# Side-chain replacements in a minibinder against an endonuclease subunit

Target, an endonuclease subunit: MEINQLKTALMYKIKLNKKRAQALRAQIDSLETRIFNLQKTIIRVSPTPNLAESALKKLKTMRFDAQSLQRRLNSIEHEMDRQGVALLRLREISRGRMTQMTPEEVIVNSLILY

Starting minibinder: GMSPLAQIAVLDKQLRKLKFKLRIAEAELETGAGDERETRRRIARLKRQLLKKADELLKVLVAAAKERAAQ

Predicted complex (target, then binder):
């Protein structure tokens, strides 16, 4: 696969990850707004013990979900950082600088995290 | 057939699984936890599988990028 095709593949992967990150940020923002509103409702309404327990369990679940989404977002952002570095290295190879890695090795290392 | 985005997601998941297996095998070699020769063979096999799967992903990414540009 020629180096221009590798650059194209990497740029498209970054584009997909940017869309995924944007969607995750929107989901996190929406979930945090719902958490905030539920908290306000509990304080304002002063529900019975059974209703309070149910609402607190829902809050715990929503907070866990928000944390899980944040971890996924962090992972995608880290992947995009590595892919950006790989794209810079491919551009250096196109200019004739890179001697230690083939273009294929650069891409594979950016796709195989660690 | 499966959409390019779905193919990319499947290939990403397969790559993550292979990478995890490779990390485990490399740790076993580092600590001496198993038969050294067998562990080295498994590491070599996993690296070949990773390269093949990465190449598959690159081909799908190129094809998907070309299709989006044509729209």
């Amino acid at each position: 696969m020629e180096i221009n095709q590798l650059k194209t593949a990497l740029m498209y992967k970054i584009k997909l990850n940017k869309k995924r990150a944007q969607a995750l940020r929107a989901q996190i923002d929406s979930l945090e707004t719902r958490i905030f509103n539920l908290q306000k409702t509990i304080i304002r309404v002063s529900p019975t013990p059974n209703l309070a327990e149910s609402a607190l369990k829902k809050l715990k679940t929503m907070r866990f979900d928000a944390q899980s989404l944040q971890r996924r977002l962090n992972s995608i952002e880290h992947e995009m950082d590595r892919q950006g570095v790989a794209l810079l290295r491919l551009r250096e190879i196109s200019r004739g600088r890179m001697t230690q890695m083939t273009p294929e090795e650069v891409i594979v290392n950016s796709l195989i995290l660690y | 057939g499966m959409s390019p985005l779905a193919q990319i997601a499947v290939l990403d998941k397969q790559l993550r699984k292979l990478k995890f297996k490779l990390r485990i095998a490399e740790a076993e070699l580092e600590t001496g936890a198993g038969d050294e020769r067998e562990t080295r063979r498994r590491i070599a096999r996993l690296k070949r599988q990773l390269l093949k799967k990465a190449d598959e992903l690159l081909k799908v990414l190129v094809a998907a990028a070309k299709e989006r540009a044509a729209q």

The site combined a helical stretch near the target's N terminus, including A9, Y12, K13 and L16, with a largely hydrophobic C-terminal segment from I107 to Y114. The binder lay against it with two helices. Helix 1 reached target K13, L16 and the terminal loop, while helix 2 presented a row of leucines and smaller nonpolar residues to both parts of the site.

All structures and effects on binding described here were computed, not measured in an experiment.

## Round 1: K to W at position 19

K to W at position 19 was likely a large setback for predicted binding. This helix 1 lysine had rested against target I112 and L113 and donated a hydrogen bond to the L113 backbone. The variant could not be placed reliably, perhaps because a rigid double ring was too bulky beside the loop.

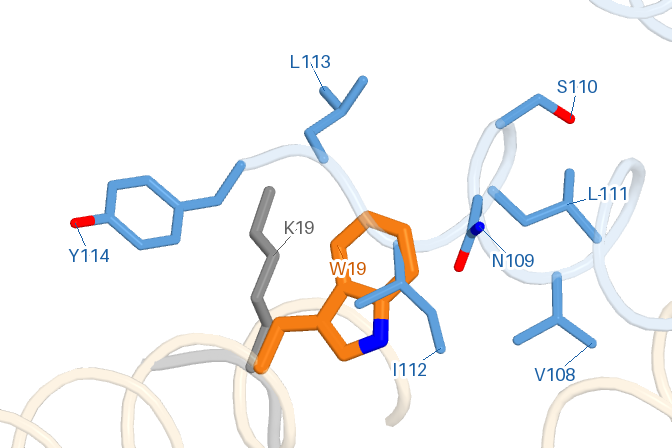
K to W at position 19, overlaid on the earlier pose, with the old side chain gray, the new one orange and target V108 to Y114 blue. In every panel, a dashed line is a polar contact in that particular model; the text follows the consensus of the predictions, so the two can differ.

## Round 2: L to Y at position 61

The variant with L to Y at position 61 was dropped, as it was predicted to bind far worse. On helix 2, the leucine had nestled among target A9, Y12 and K13. No trustworthy pose emerged for tyrosine, whose longer, polar-tipped ring probably did not fit that hollow.

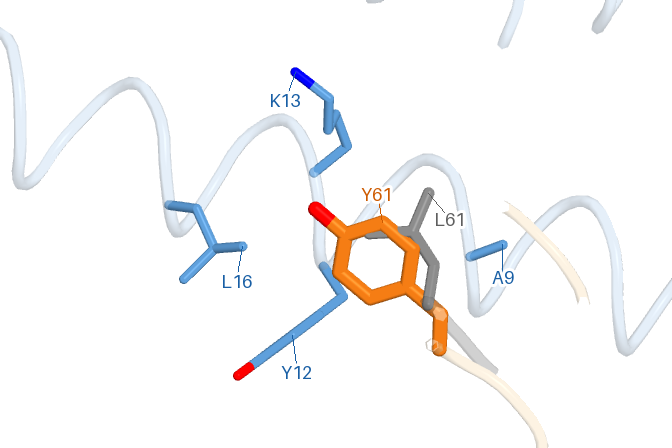
L to Y at position 61, overlaid on the earlier pose beside target A9, Y12, K13 and L16.

## Round 3: L to V at position 61

The predicted change in binding for L to V at position 61 was a large decrease. Again the placement was uncertain. Valine is nonpolar but one carbon shorter than leucine, so it may have failed to fill the space among target A9, Y12 and K13.

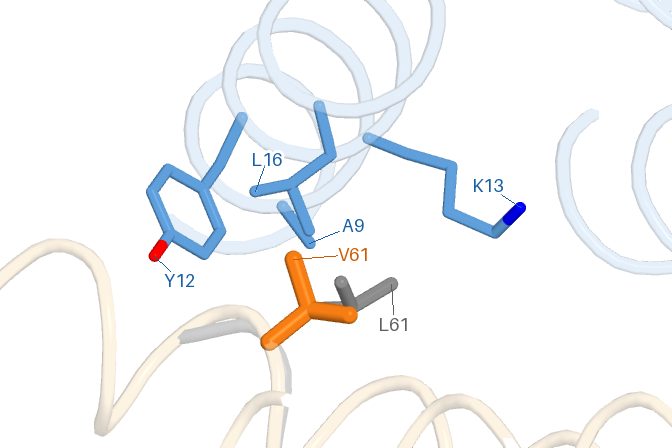
L to V at position 61, overlaid on the earlier pose beside target A9, Y12, K13 and L16.

## Round 4: D to E at position 12

Under D to E at position 12, the modelled interface became stronger, and the variant became the running best. Aspartate on helix 1 had formed a salt bridge with target K13. Glutamate kept it, packed against K13 and added a bridge to target R20. Its extra methylene apparently let the carboxylate reach both basic residues.

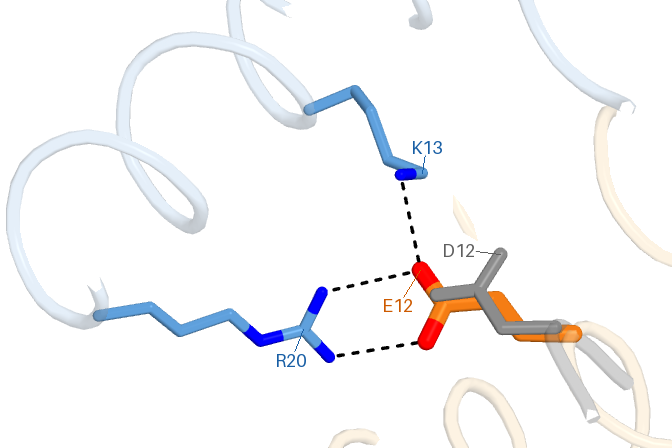
D to E at position 12, with target K13 and R20.

## Round 5: L to M at position 58

The verdict on L to M at position 58 was essentially unchanged predicted binding, so leucine stayed. This helix 2 residue had touched target M1, L6, I107 and L111. Flexible methionine gave up I107 and picked up A9, seemingly an even exchange of nonpolar contacts.

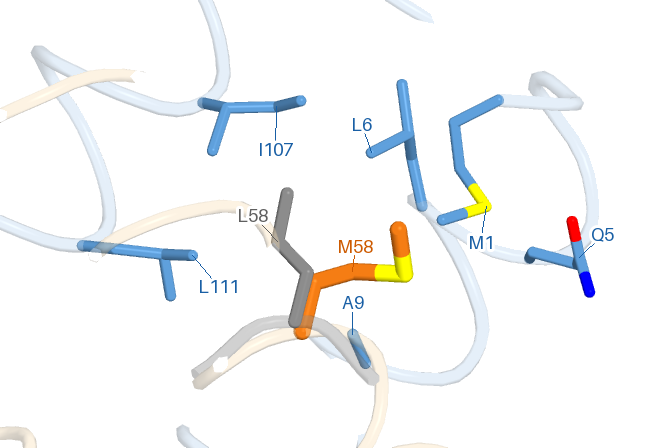
L to M at position 58, with target M1, L6, A9, I107 and L111.

## Round 6: E to Q at position 12

E to Q at position 12 was predicted to be a large setback. Glutamine has about the reach of glutamate but no charge for salt bridges with target K13 and R20. The variant had no dependable pose, but the result suggested that length alone was insufficient.

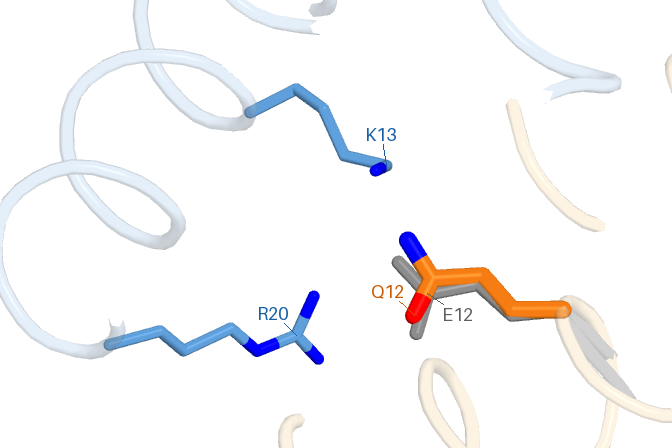
E to Q at position 12, overlaid on the earlier pose beside target K13 and R20.

## Round 7: E to A at position 12

The variant with E to A at position 12 was discarded, with far weaker binding expected. Alanine removed both the charge and the chain that had lain against target K13, and the binder's position became uncertain. Together, the variants here pointed to a need for both negative charge and reach.

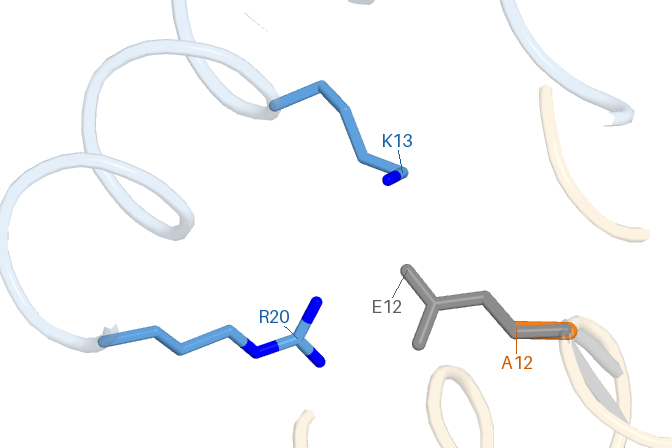
E to A at position 12, overlaid on the earlier pose beside target K13 and R20.

## Round 8: L to I at position 50

For L to I at position 50, the computed change in binding was negligible, and the running best stood. The helix 2 leucine had touched target I112, whereas isoleucine found no lasting partner. Binder K19 gained a contact with target Y114 as binder L57 lost one with target L111, shifts that may have balanced out.

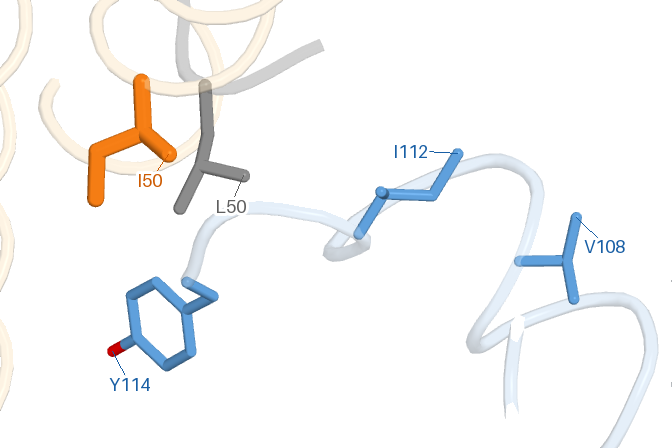
L to I at position 50, with target V108, I112 and Y114.

## Round 9: R to E at position 68

Under R to E at position 68, the predicted interface became far stronger, and the replacement joined E12 in the running best. Arginine, near the end of helix 2, had held a positive charge close to target K19. Glutamate instead formed a salt bridge with target K15 and both packed against and hydrogen-bonded to target Y12. The reversal probably turned repulsion into attraction. Elsewhere, binder E12 and L15 gained contact with target I112, L15 also reached target L111, and binder K19 stopped packing against I112.

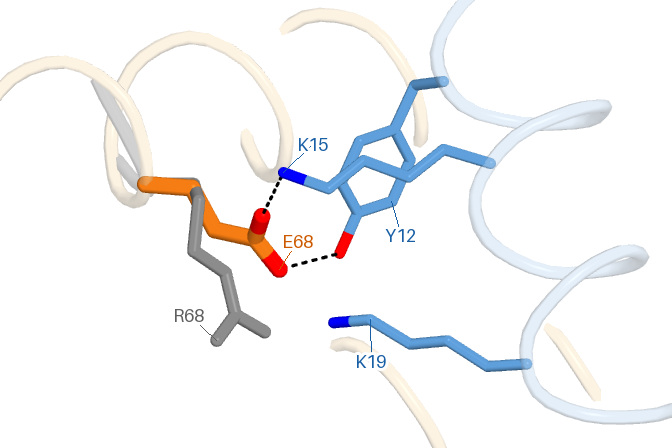
R to E at position 68, with target Y12, K15 and K19.

## Round 10: R to L at position 16

The verdict on R to L at position 16 was no real change in predicted binding, and arginine was retained. This helix 1 residue had bridged to target E79 in the starting design but by now lay against target I112. Leucine only grazed target L113, which suggested that the arginine's contact contributed little.

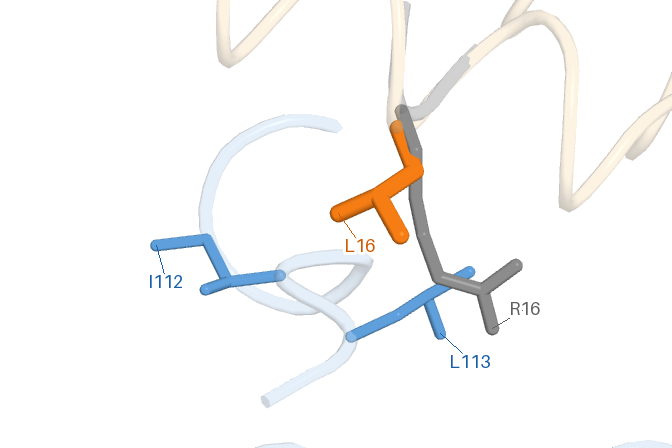
R to L at position 16, with target I112 and L113.

## Round 11: K to V at position 59

K to V at position 59 was likely a wash for computed binding and was not kept. The helix 2 lysine had leaned on target M1, which the shorter valine scarcely reached. That contact appeared dispensable.

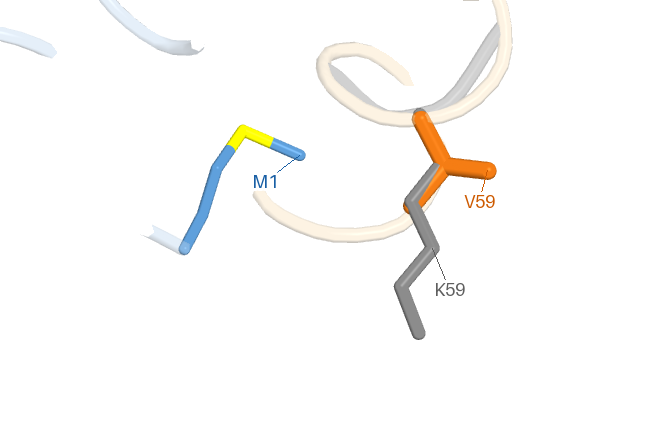
K to V at position 59, with target M1.

## Round 12: K to Y at position 19

The variant with K to Y at position 19 brought no predicted gain or loss and was set aside. In the running best, the lysine hydrogen-bonded to the backbone of target I112. Tyrosine packed against target I112 and Y114 instead, while binder E12 and R16 lost touch with I112 and binder R23 with Y114. The ring seemed to substitute for existing contacts, and it was tolerated where the larger tryptophan, on an earlier design, had not been.

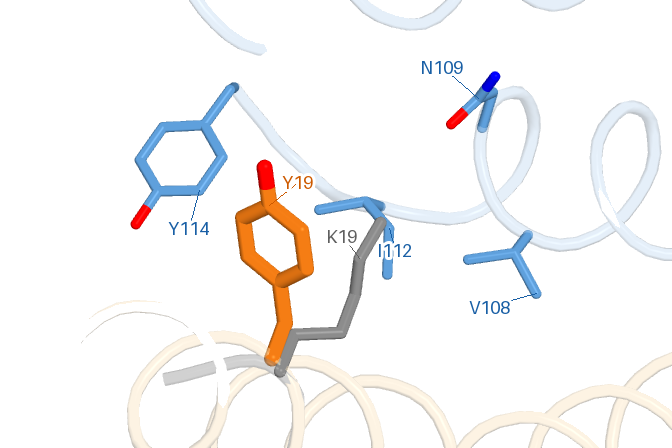
K to Y at position 19, with target V108, N109, I112 and Y114.

## Round 13: K to R at position 59

For K to R at position 59, the predicted change in binding was about nil, so lysine remained. Arginine preserved the positive charge and the contact with target M1, consistent with a tolerant position.

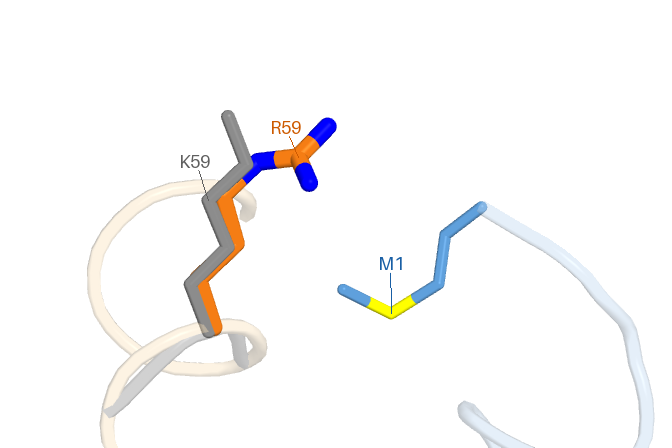
K to R at position 59, with target M1.

## Round 14: E to D at position 68

Under E to D at position 68, the modelled interface became neither clearly stronger nor weaker, and glutamate stayed. Aspartate kept the salt bridge with target K15 and the packing against target Y12 but lost the hydrogen bond. Negative charge therefore seemed to matter more here than that bond or side-chain length.

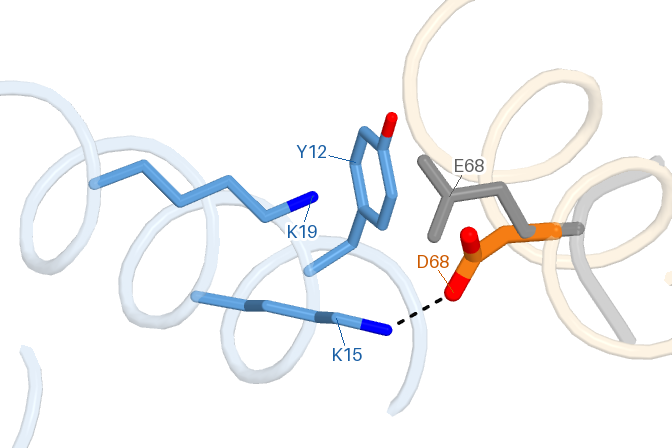
E to D at position 68, with target Y12, K15 and K19.

## Round 15: A to F at position 65

The verdict on A to F at position 65 was reduced predicted binding. The helix 2 alanine had sat against target Y12. Phenylalanine touched target T8 as well, and binder K19 regained its packing with target I112, while binder V62 lost target M1. The contacts did not clearly explain the decline, though the ring may have crowded closely spaced helices.

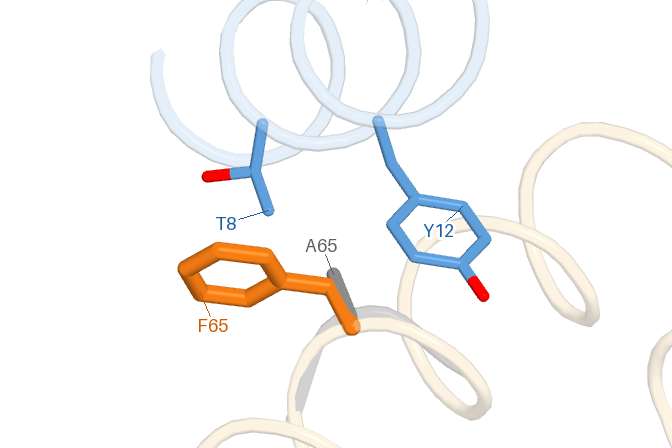
A to F at position 65, with target T8 and Y12.

## Round 16: I to W at position 8

I to W at position 8 was a large predicted setback. Isoleucine on helix 1 had made a hydrophobic contact with target L16. Tryptophan left the binding arrangement unresolved, plausibly because there was too little room for it.

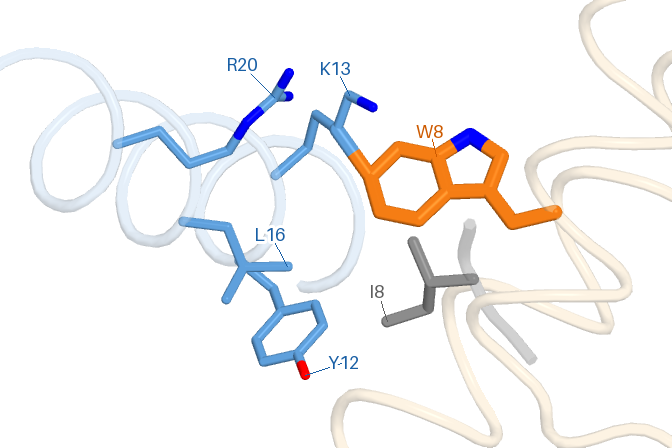
I to W at position 8, overlaid on the earlier pose beside target Y12, K13, L16 and R20.

## Round 17: L to I at position 61

The variant with L to I at position 61 was dropped, being predicted to bind far worse. Isoleucine still touched target A9, Y12 and K13. However, binder I8 lost target L16, binder K59 and V62 lost target M1, and binder E12 came near the like-charged target E79. Branching closer to the backbone may have changed how the whole binder was seated.

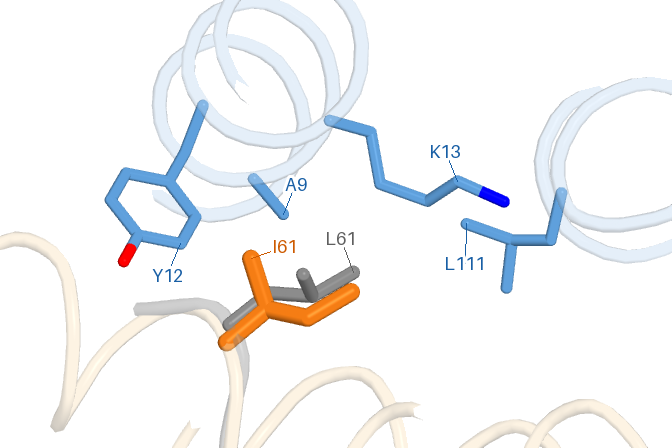
L to I at position 61, with target A9, Y12, K13 and L111.

## Round 18: L to V at position 58

The predicted change in binding for L to V at position 58 was an increase, and the replacement was carried forward. Valine kept target M1, L6 and I107, releasing L111 and gaining A9. Binder L51, D55 and V62 gained contacts with target E104, M1 and T8, respectively, while binder L15, L50 and V62 lost those with target L111, V108 and M1. Unlike methionine, valine reached A9 without giving up I107, so its smaller size may have let helix 2 settle more snugly.

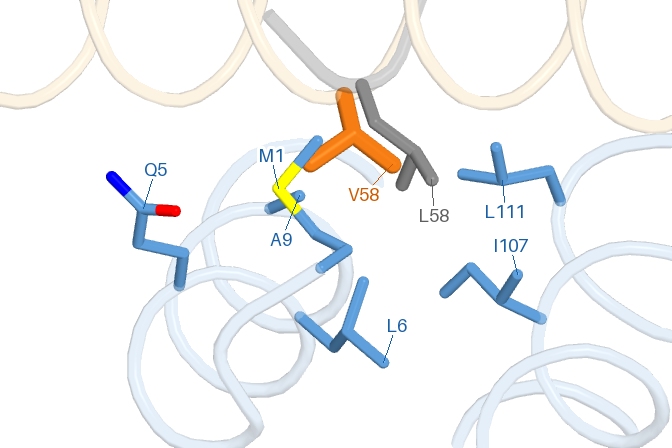
L to V at position 58, with target M1, L6, A9, I107 and L111.

## The design with E12, V58 and E68

The best design overall: GMSPLAQIAVLEKQLRKLKFKLRIAEAELETGAGDERETRRRIARLKRQLLKKADELVKVLVAAAKEEAAQ

It combined D to E at position 12, L to V at position 58 and R to E at position 68. Its interface was modelled with confidence, and its predicted binding was far better than that of the starting design.

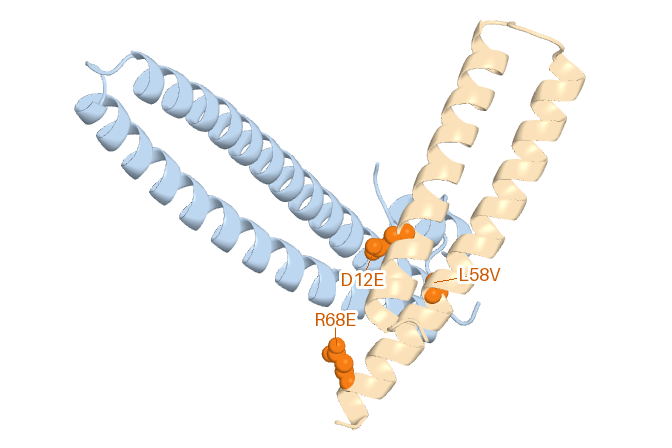
The final complex, with the target pale blue, the binder pale orange and the side chains that differ from the start as orange spheres.

## What the predictions favored

The predictions favored acidic binder residues facing the target's basic helix. Position 12 did best with glutamate, which reached target K13 and R20, while position 68 accepted either glutamate or aspartate beside target K15.

The nonpolar contacts appeared to depend on shape. Preferred binder residues were leucine at 61 against target A9, Y12 and K13, valine at 58, isoleucine at 8 against target L16, and alanine at 65 against target Y12. Binder positions 16, 50 and 59 tolerated the replacements tried, and position 19 accepted lysine or tyrosine.

The predictions argued against a neutral residue at binder position 12, arginine at 68, tyrosine or a beta-branched residue at 61, tryptophan at 8 or 19, and phenylalanine at 65.